Engineer: Which surface of the target does this nanobody cover?

Analyst: The target is small ribosomal subunit protein uS11c from Nephroselmis olivacea. The binder covers a strand rich in lysine and arginine near the N-terminus, part of a sheet, and the end of a neighbouring helix. All structures and binding outcomes here are computed rather than measured.

Engineer: The target sequence is: MARQSKRLAPRRLKRKVSKGVVHIQASFNNTIVTITDSSGGVLAWSSAGACGFRGAKKGTPFAAQTAAETAIRQCIDQGMRQADIIVQGPGNGRETAIRALQLAGVGVSLIRDITSVPHNGCRPPKQRRI

The starting binder is: DVQLVESGGGLVQPGGSLRLSCVASGFTLFSYNVGWVRQAPGKGLEWVSDIIGEGNTLYADSVKGRFAISRDNAKNTLYLQMNRLKPEDTAVYYCARHSLVRENGEFWVQSIAGQGTQVTVSS

This is the structural model for those sequences.
Amino acid sequence: MARQSKRLAPRRLKRKVSKGVVHIQASFNNTIVTITDSSGGVLAWSSAGACGFRGAKKGTPFAAQTAAETAIRQCIDQGMRQADIIVQGPGNGRETAIRALQLAGVGVSLIRDITSVPHNGCRPPKQRRI
Amino acid sequence: DVQLVESGGGLVQPGGSLRLSCVASGFTLFSYNVGWVRQAPGKGLEWVSDIIGEGNTLYADSVKGRFAISRDNAKNTLYLQMNRLKPEDTAVYYCARHSLVRENGEFWVQSIAGQGTQVTVSS
Repeated sequence: MARQSKRLAPRRLKRKVSKGVVHIQASFNNTIVTITDSSGGVLAWSSAGACGFRGAKKGTPFAAQTAAETAIRQCIDQGMRQADIIVQGPGNGRETAIRALQLAGVGVSLIRDITSVPHNGCRPPKQRRI
Repeated sequence: DVQLVESGGGLVQPGGSLRLSCVASGFTLFSYNVGWVRQAPGKGLEWVSDIIGEGNTLYADSVKGRFAISRDNAKNTLYLQMNRLKPEDTAVYYCARHSLVRENGEFWVQSIAGQGTQVTVSS
């Protein structure tokens, strides 16, 4: 075999996807929806900002719905049928984004909320050492 | 014509650092999901890191905190800064553009990648 280093065709690498993972990051100012395979590789994404929402409107439920629909459509059109949902953050659009994904026709196997919230075991920043 | 050219690999001692580069042509990095995958000798493909759209980054647990992905849109170039390298990071590293495809009723990730750049971490 002779390697043509300057004229090489792109290599095609292929792996089977058994289930997607939809990450919803819902802050007060934005919603970001990222879809990965089970190993964490990004397959598609969107955000309220990427959908054209600006300022305070990026934190609204409608912006979150639009971001979720935009991201998941790419994967559904290519045949994704199953996903876990991982949600993080206190933003107003988180429930709306979850509902939009369920209504888009993907089978949801798991919904996990990983939002970090203070507990009685958490230490507020008041214990500083100057 | 779509091309990805990786560079920056080499031999490095454990604890060392390398910076990988990937120059893309035929498409705009900003417009696609791009990142790094690697293949250790005798192993399958392992996803390493992706950067998307407005600069949101994701990392595999095995490299989180040690590797940093970045992108220079003006140069259409993707980077991977690898710090605190370990022998288990030894692999061929590929810069990849990912897409989803359906074949024979099944759902696949197809990636377009370059030839790869070898990273070897050993004493």

Numbering is sequential along each chain, not by an antibody scheme. Each variant builds on the current lead, the best binder so far. What does D50→R/I52→L do?

Analyst: Binder D50 rests against target V42 and hydrogen-bonds to its backbone, while I52 touches target V42 and W45. Predicted affinity decreases, and no reliable pose emerges. Arginine may be too long for the aspartate's place, but either swap could be responsible.

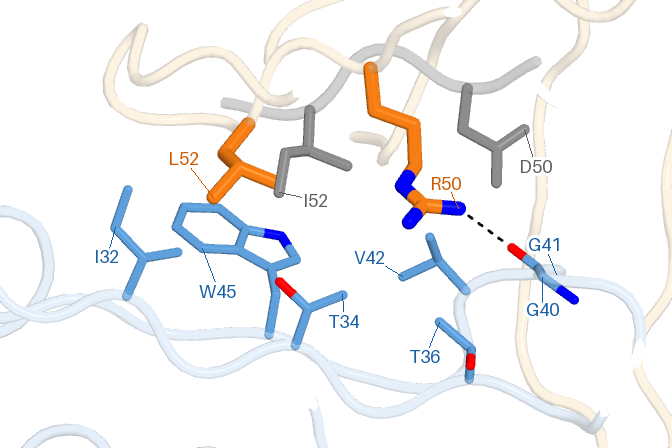
D50→R/I52→L near target V42 and W45, with old side chains gray, new ones orange and target residues blue. Dashes in these pictures mark polar contacts in a single prediction; the discussion ignores those that don't recur across predictions.

Engineer: And E106→T?

Analyst: Binder E106 lies against target K16 and forms a salt bridge with it. Computed binding goes down, and the binder's placement becomes uncertain. Threonine is short and uncharged, so losing the charge pair is the likely cause.

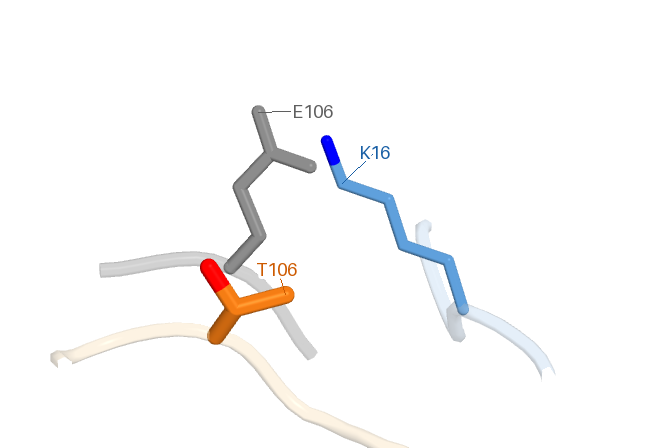
E106→T beside target K16.

Engineer: What about G53→W/V109→E?

Analyst: Binder G53 only grazes target W45. V109 pairs backbone to backbone with target R15 and also touches target V17 and L43. The variant is predicted to be harmful and has no dependable pose. A charge among those nonpolar neighbours could be costly, as could the bulk of tryptophan.

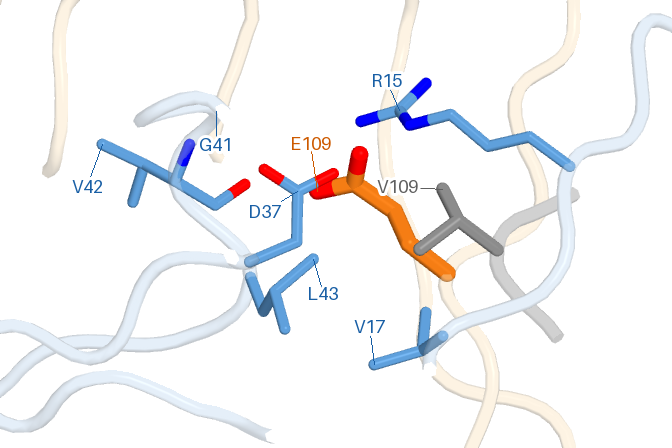
V109→E, overlaid on the earlier pose, near target R15, V17 and L43.

Engineer: How does D50→W/S111→G fare?

Analyst: D50 holds the backbone of target V42, and binder S111 sits against target L13, sharing a backbone hydrogen bond. Predicted affinity decreases, so the starting binder remains the current lead. With no trustworthy pose, I can only suggest that tryptophan crowds the site or glycine loosens the paired strand.

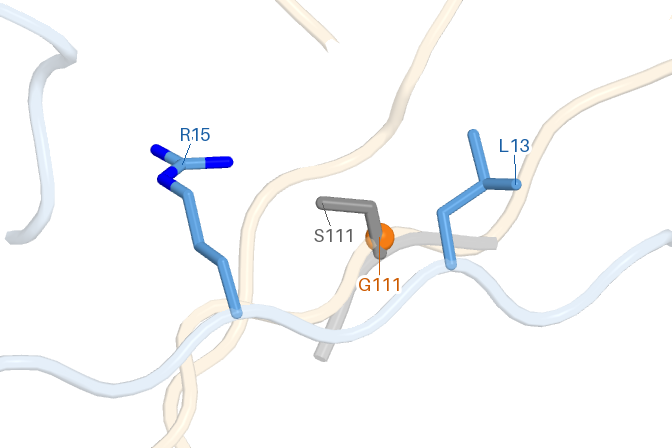
S111→G, overlaid on the earlier pose, near target L13 and R15.

Engineer: What happens with F107→M/Q110→D?

Analyst: Binder F107 pairs with the backbone of target V17 and nestles among target V17, Q78, G79 and M80. Q110 hardly reaches target R12 and L13. Predicted affinity increases greatly, and this becomes the current lead.

M107 keeps the backbone bond and most of that packing, while D110 forms a salt bridge with target R12 and touches target K14. Elsewhere, binder W47 gains contact with target R15, and binder V109 loses target V17. An added acid facing the basic strand is a plausible explanation, though methionine may contribute too.

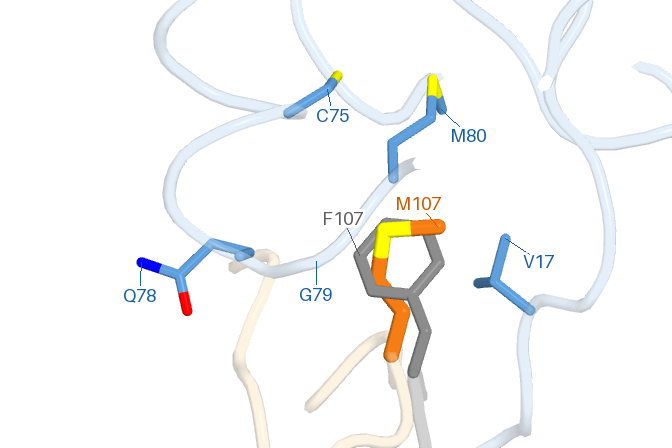
F107→M among target V17, C75, Q78, G79 and M80.

Engineer: And L58→E/W108→E?

Analyst: Binder L58 touches target V42, and W108 lies across target K14, R15 and K16. Computed binding goes down sharply, leaving no clear pose. Both swaps trade nonpolar surface for charge. Even beside basic residues, an acid may be a poor substitute for a broad ring covering their long carbon chains.

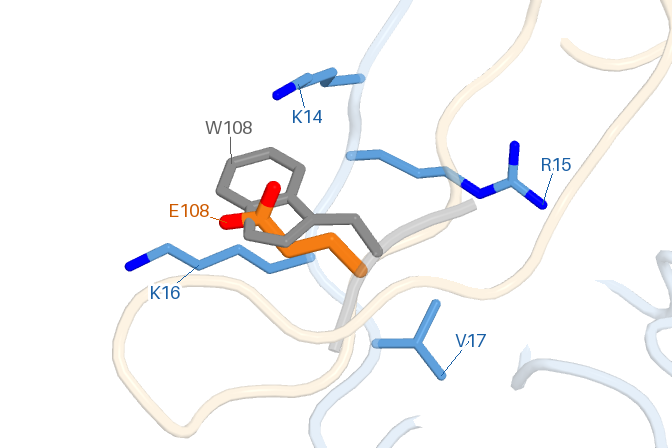
W108→E beside target K14, R15, K16 and V17.

Engineer: What does G53→L/E106→K do?

Analyst: G53 skims target W45, and E106 has its salt bridge to target K16. The pair is predicted to be strongly deleterious, and the binder cannot be placed reliably. Lysine facing lysine should repel, which fits the threonine result at 106, though the leucine's share is unknown.

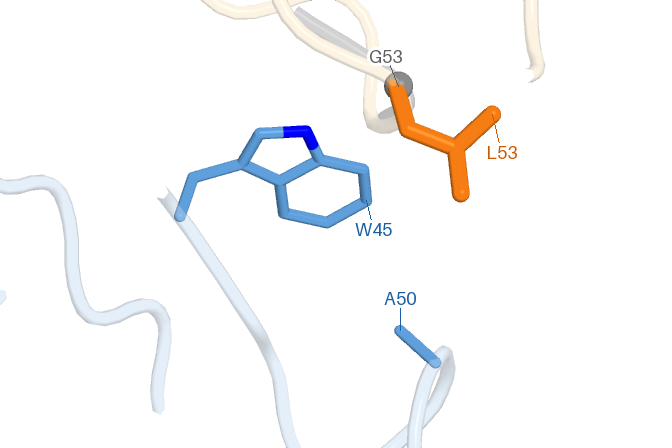
G53→L, overlaid on the earlier pose, near target W45 and A50.

Engineer: How about V101→I/I112→E?

Analyst: Binder V101 just brushes target Q78, and I112 rests on target P10. Computed binding goes up, and both swaps join the current lead. I101 makes only glancing contact with target K14 and Q78, while E112 lies against target R12. Glutamate probably suits that positive neighbourhood, but the two effects cannot be separated.

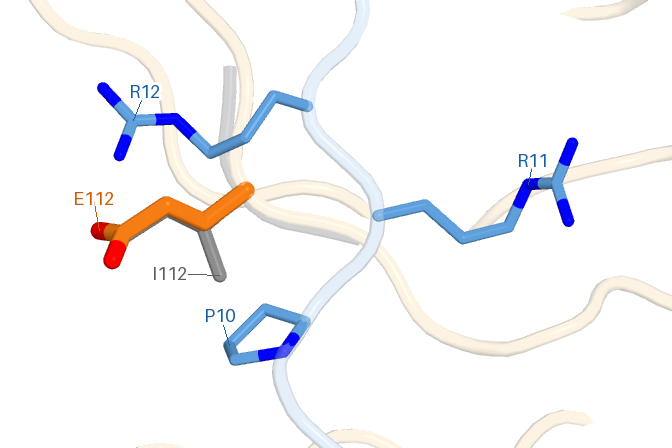
I112→E near target P10, R11 and R12.

Engineer: And L58→F?

Analyst: L58 has target V42 as its partner. This swap is predicted to be beneficial and is carried into the current lead. F58 keeps that contact and reaches target H23, T34 and T36. The larger, flat ring seems to cover a stretch of sheet that leucine leaves open.

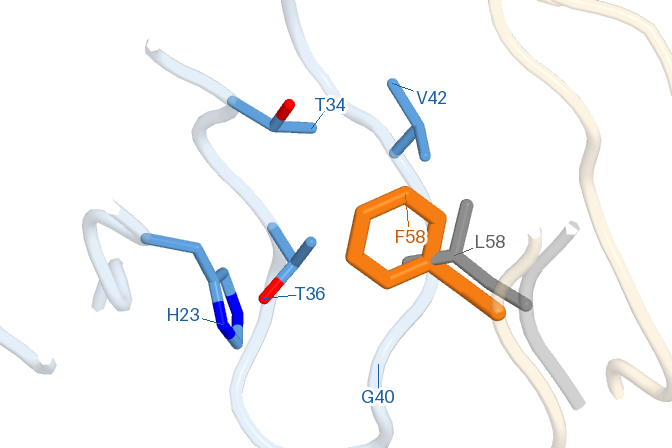
L58→F near target H23, T34, T36 and V42.

Engineer: What about S111→F?

Analyst: In the current lead, S111 contributes a backbone hydrogen bond to target L13. Predicted affinity decreases. F111 keeps the bond and leans on that leucine, while binder H98 gains target V42 and binder L100 gains target V17. However, binder W47 and V109 lose their packing against target R15, as does binder N33 against target V42. The ring may fit only by disturbing its neighbours.

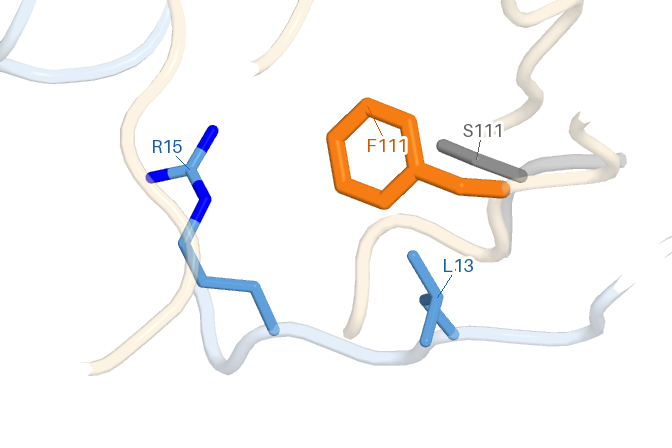
S111→F beside target L13 and R15.

Engineer: How does D50→N/L100→S fare?

Analyst: D50 bonds to the backbone of target V42, and binder L100 sits among target L43, C75 and Q78, between sheet and helix. Computed binding goes down steeply, with no credible pose. Serine would probably leave that largely nonpolar spot underfilled, and asparagine may weaken the hydrogen bond.

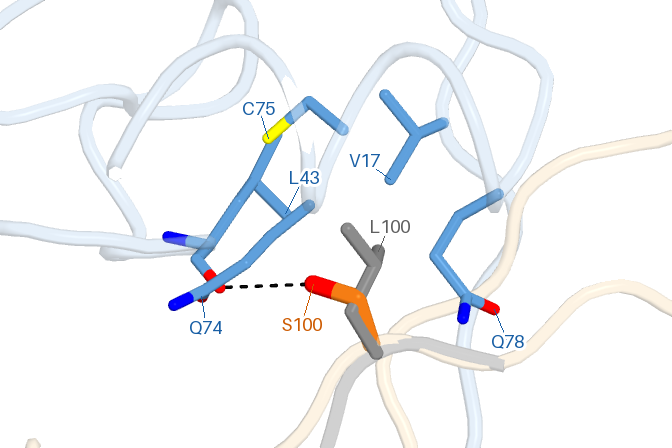
L100→S near target L43, C75 and Q78.

Engineer: And H98→Q/L100→H?

Analyst: Binder H98 has only marginal contact with target R15, while L100 occupies that same spot by target L43. The variant is predicted to be very harmful, and its pose is unresolved. A polar ring may suit the leucine's site poorly, although a role for H98 cannot be excluded.

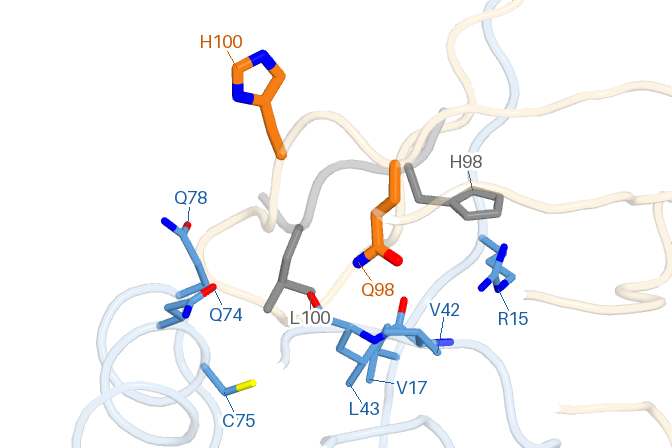
H98→Q/L100→H, overlaid on the earlier pose, near target R15, L43, C75 and Q78.

Engineer: What happens with E103→Q/W108→A?

Analyst: Binder E103 forms a salt bridge with target K14, and W108 spans target K14 to K16. Predicted affinity decreases greatly. The pose shifts, leaving Q103 faintly touching target P10 and A108 grazing target P10 to L13. Binder E106 also loses target K16, and binder W47 loses target R15. The ring and the acid may together hold this loop in register.

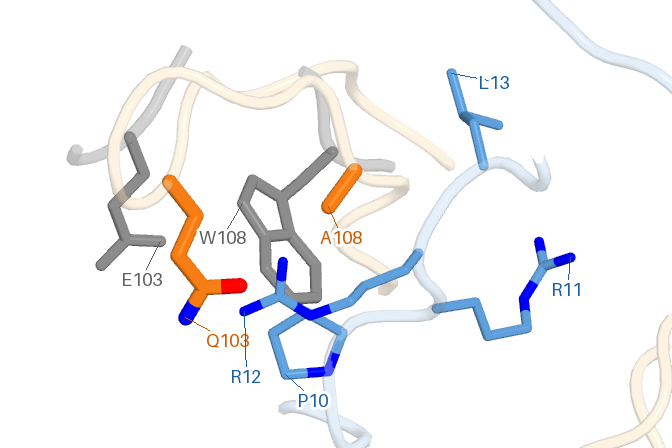
E103→Q/W108→A near target P10 to L13, with the earlier binder overlaid on the variant's pose.

Engineer: What about N33→F/L100→I?

Analyst: Binder N33 touches target V42 and hydrogen-bonds to target W45 and the backbone of target L43. L100 meets target L43, C75 and Q78. Computed binding goes down. I100 keeps the same partners, binder M107 gains target C75, and F33 spreads over target V42 to W45 without the hydrogen bonds. Their loss may outweigh the extra packing, or isoleucine's branching may fit less well.

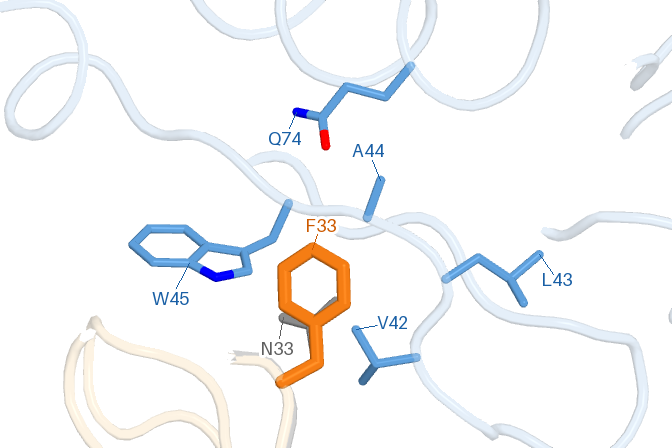
N33→F beside target V42, L43, A44 and W45.

Engineer: And R102→K?

Analyst: Binder R102 lies against target Q78, bonds to it through its own backbone, and sits near the like charge of target R81. The swap is predicted to be neutral, so the current lead stands. K102 keeps both interactions with target Q78 and avoids the close approach of charges, apparently to little effect.

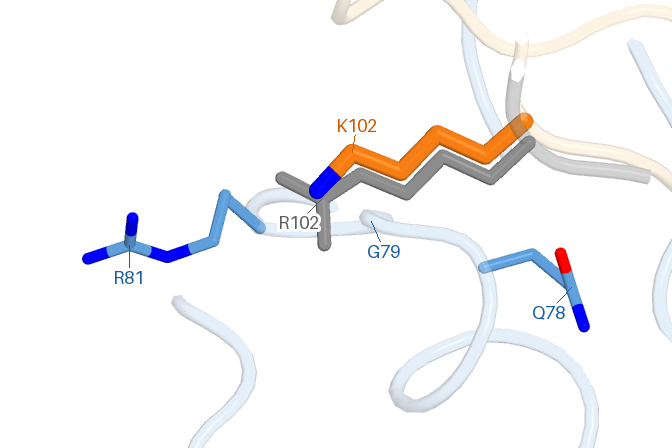
R102→K near target Q78, G79 and R81.

Engineer: What does R102→Q do?

Analyst: It replaces the same arginine beside target Q78 and R81. Computed binding is essentially unchanged, and the swap is not kept. Q102 retains the contacts with target Q78 and adds a hydrogen bond to that residue's backbone. All three side chains preserve the bond from the binder's backbone, which may explain the tolerance.

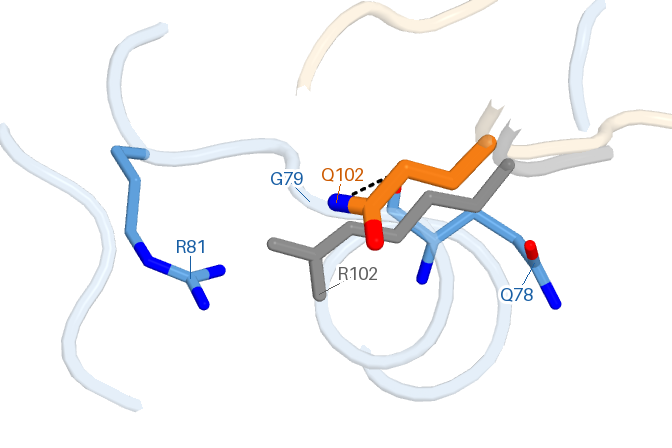
R102→Q near target Q78, G79 and R81.

Engineer: How about G53→P?

Analyst: G53 scarcely meets target W45. Proline is predicted to be harmless but no improvement, so glycine stays. P53 settles against that tryptophan, while binder N33 trades its hydrogen bond to target W45 for one to the backbone of target V42. The gains and loss may cancel.

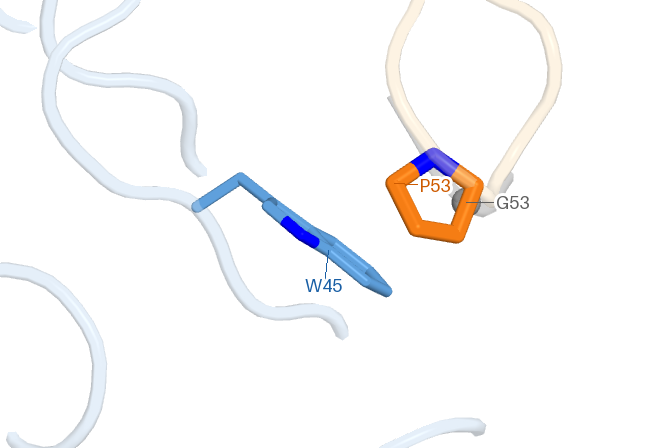
G53→P beside target W45.

Engineer: And I52→L/F58→N?

Analyst: I52 touches target V42 and W45, and F58 covers target H23, T34, T36 and V42. Predicted affinity decreases sharply. L52 keeps its partners, but N58 hardly reaches the sheet. Binder Q115 gains target R11, yet binder N33 and E54 lose packing against target V42 and S47, respectively. Binder E112 also loses the salt bridge to target R12 that it has in the current lead. Removing the ring is the likelier cause, given the L58→F result, though I52→L is never seen alone.

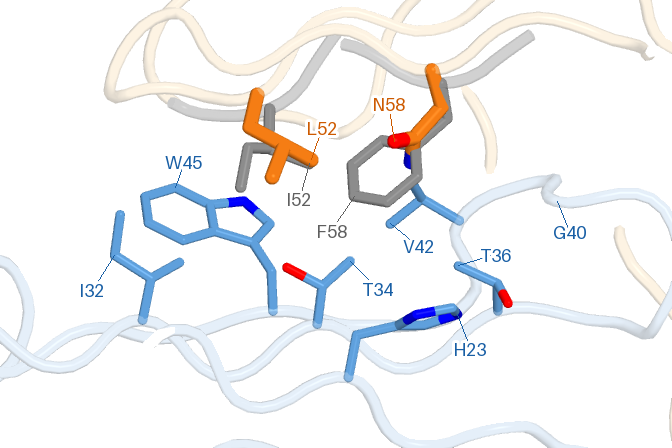
I52→L/F58→N near target H23, T34, T36, V42 and W45.

Engineer: Which design comes out best overall?

Analyst: The one carrying L58→F/V101→I/F107→M/Q110→D/I112→E. Its predicted affinity is far above the starting binder's, and its interface is modelled with confidence.

Its sequence is: DVQLVESGGGLVQPGGSLRLSCVASGFTLFSYNVGWVRQAPGKGLEWVSDIIGEGNTFYADSVKGRFAISRDNAKNTLYLQMNRLKPEDTAVYYCARHSLIRENGEMWVDSEAGQGTQVTVSS

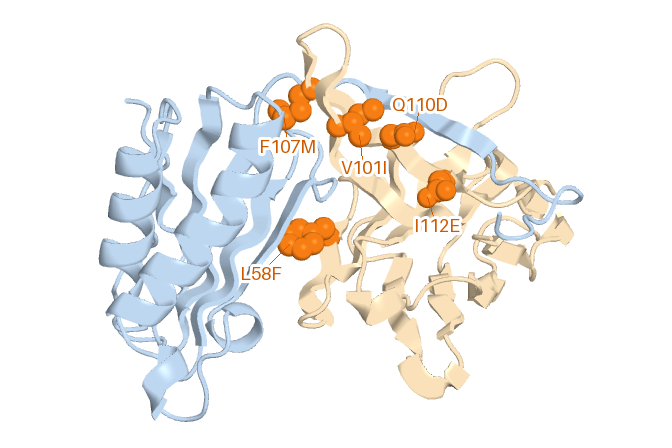
The final complex, with the target pale blue, the binder pale orange and side chains that differ from the start as orange spheres.

Engineer: What does this target want from a binder?

Analyst: The predictions favor a binder strand that pairs its backbone, at 107, 109, 111 and 113, with the target's basic strand. Acids at binder 103, 106, 110 and 112 meet target K14, K16 and R12, and a tryptophan at 108 lies across the strand. On the sheet and helix, they favor an aromatic ring at binder 58, leucine at 100, and compact hydrogen-bonding residues at 33 and 50. The evidence is cleanest at 58 and 106, since the other side-chain preferences rest on paired swaps.

Binder position 102 tolerates lysine or glutamine, and 53 tolerates proline. The predictions argue against removing the acid at 106, putting a bulky ring at 111, or making 58, 100, 108 or 109 small, polar or charged.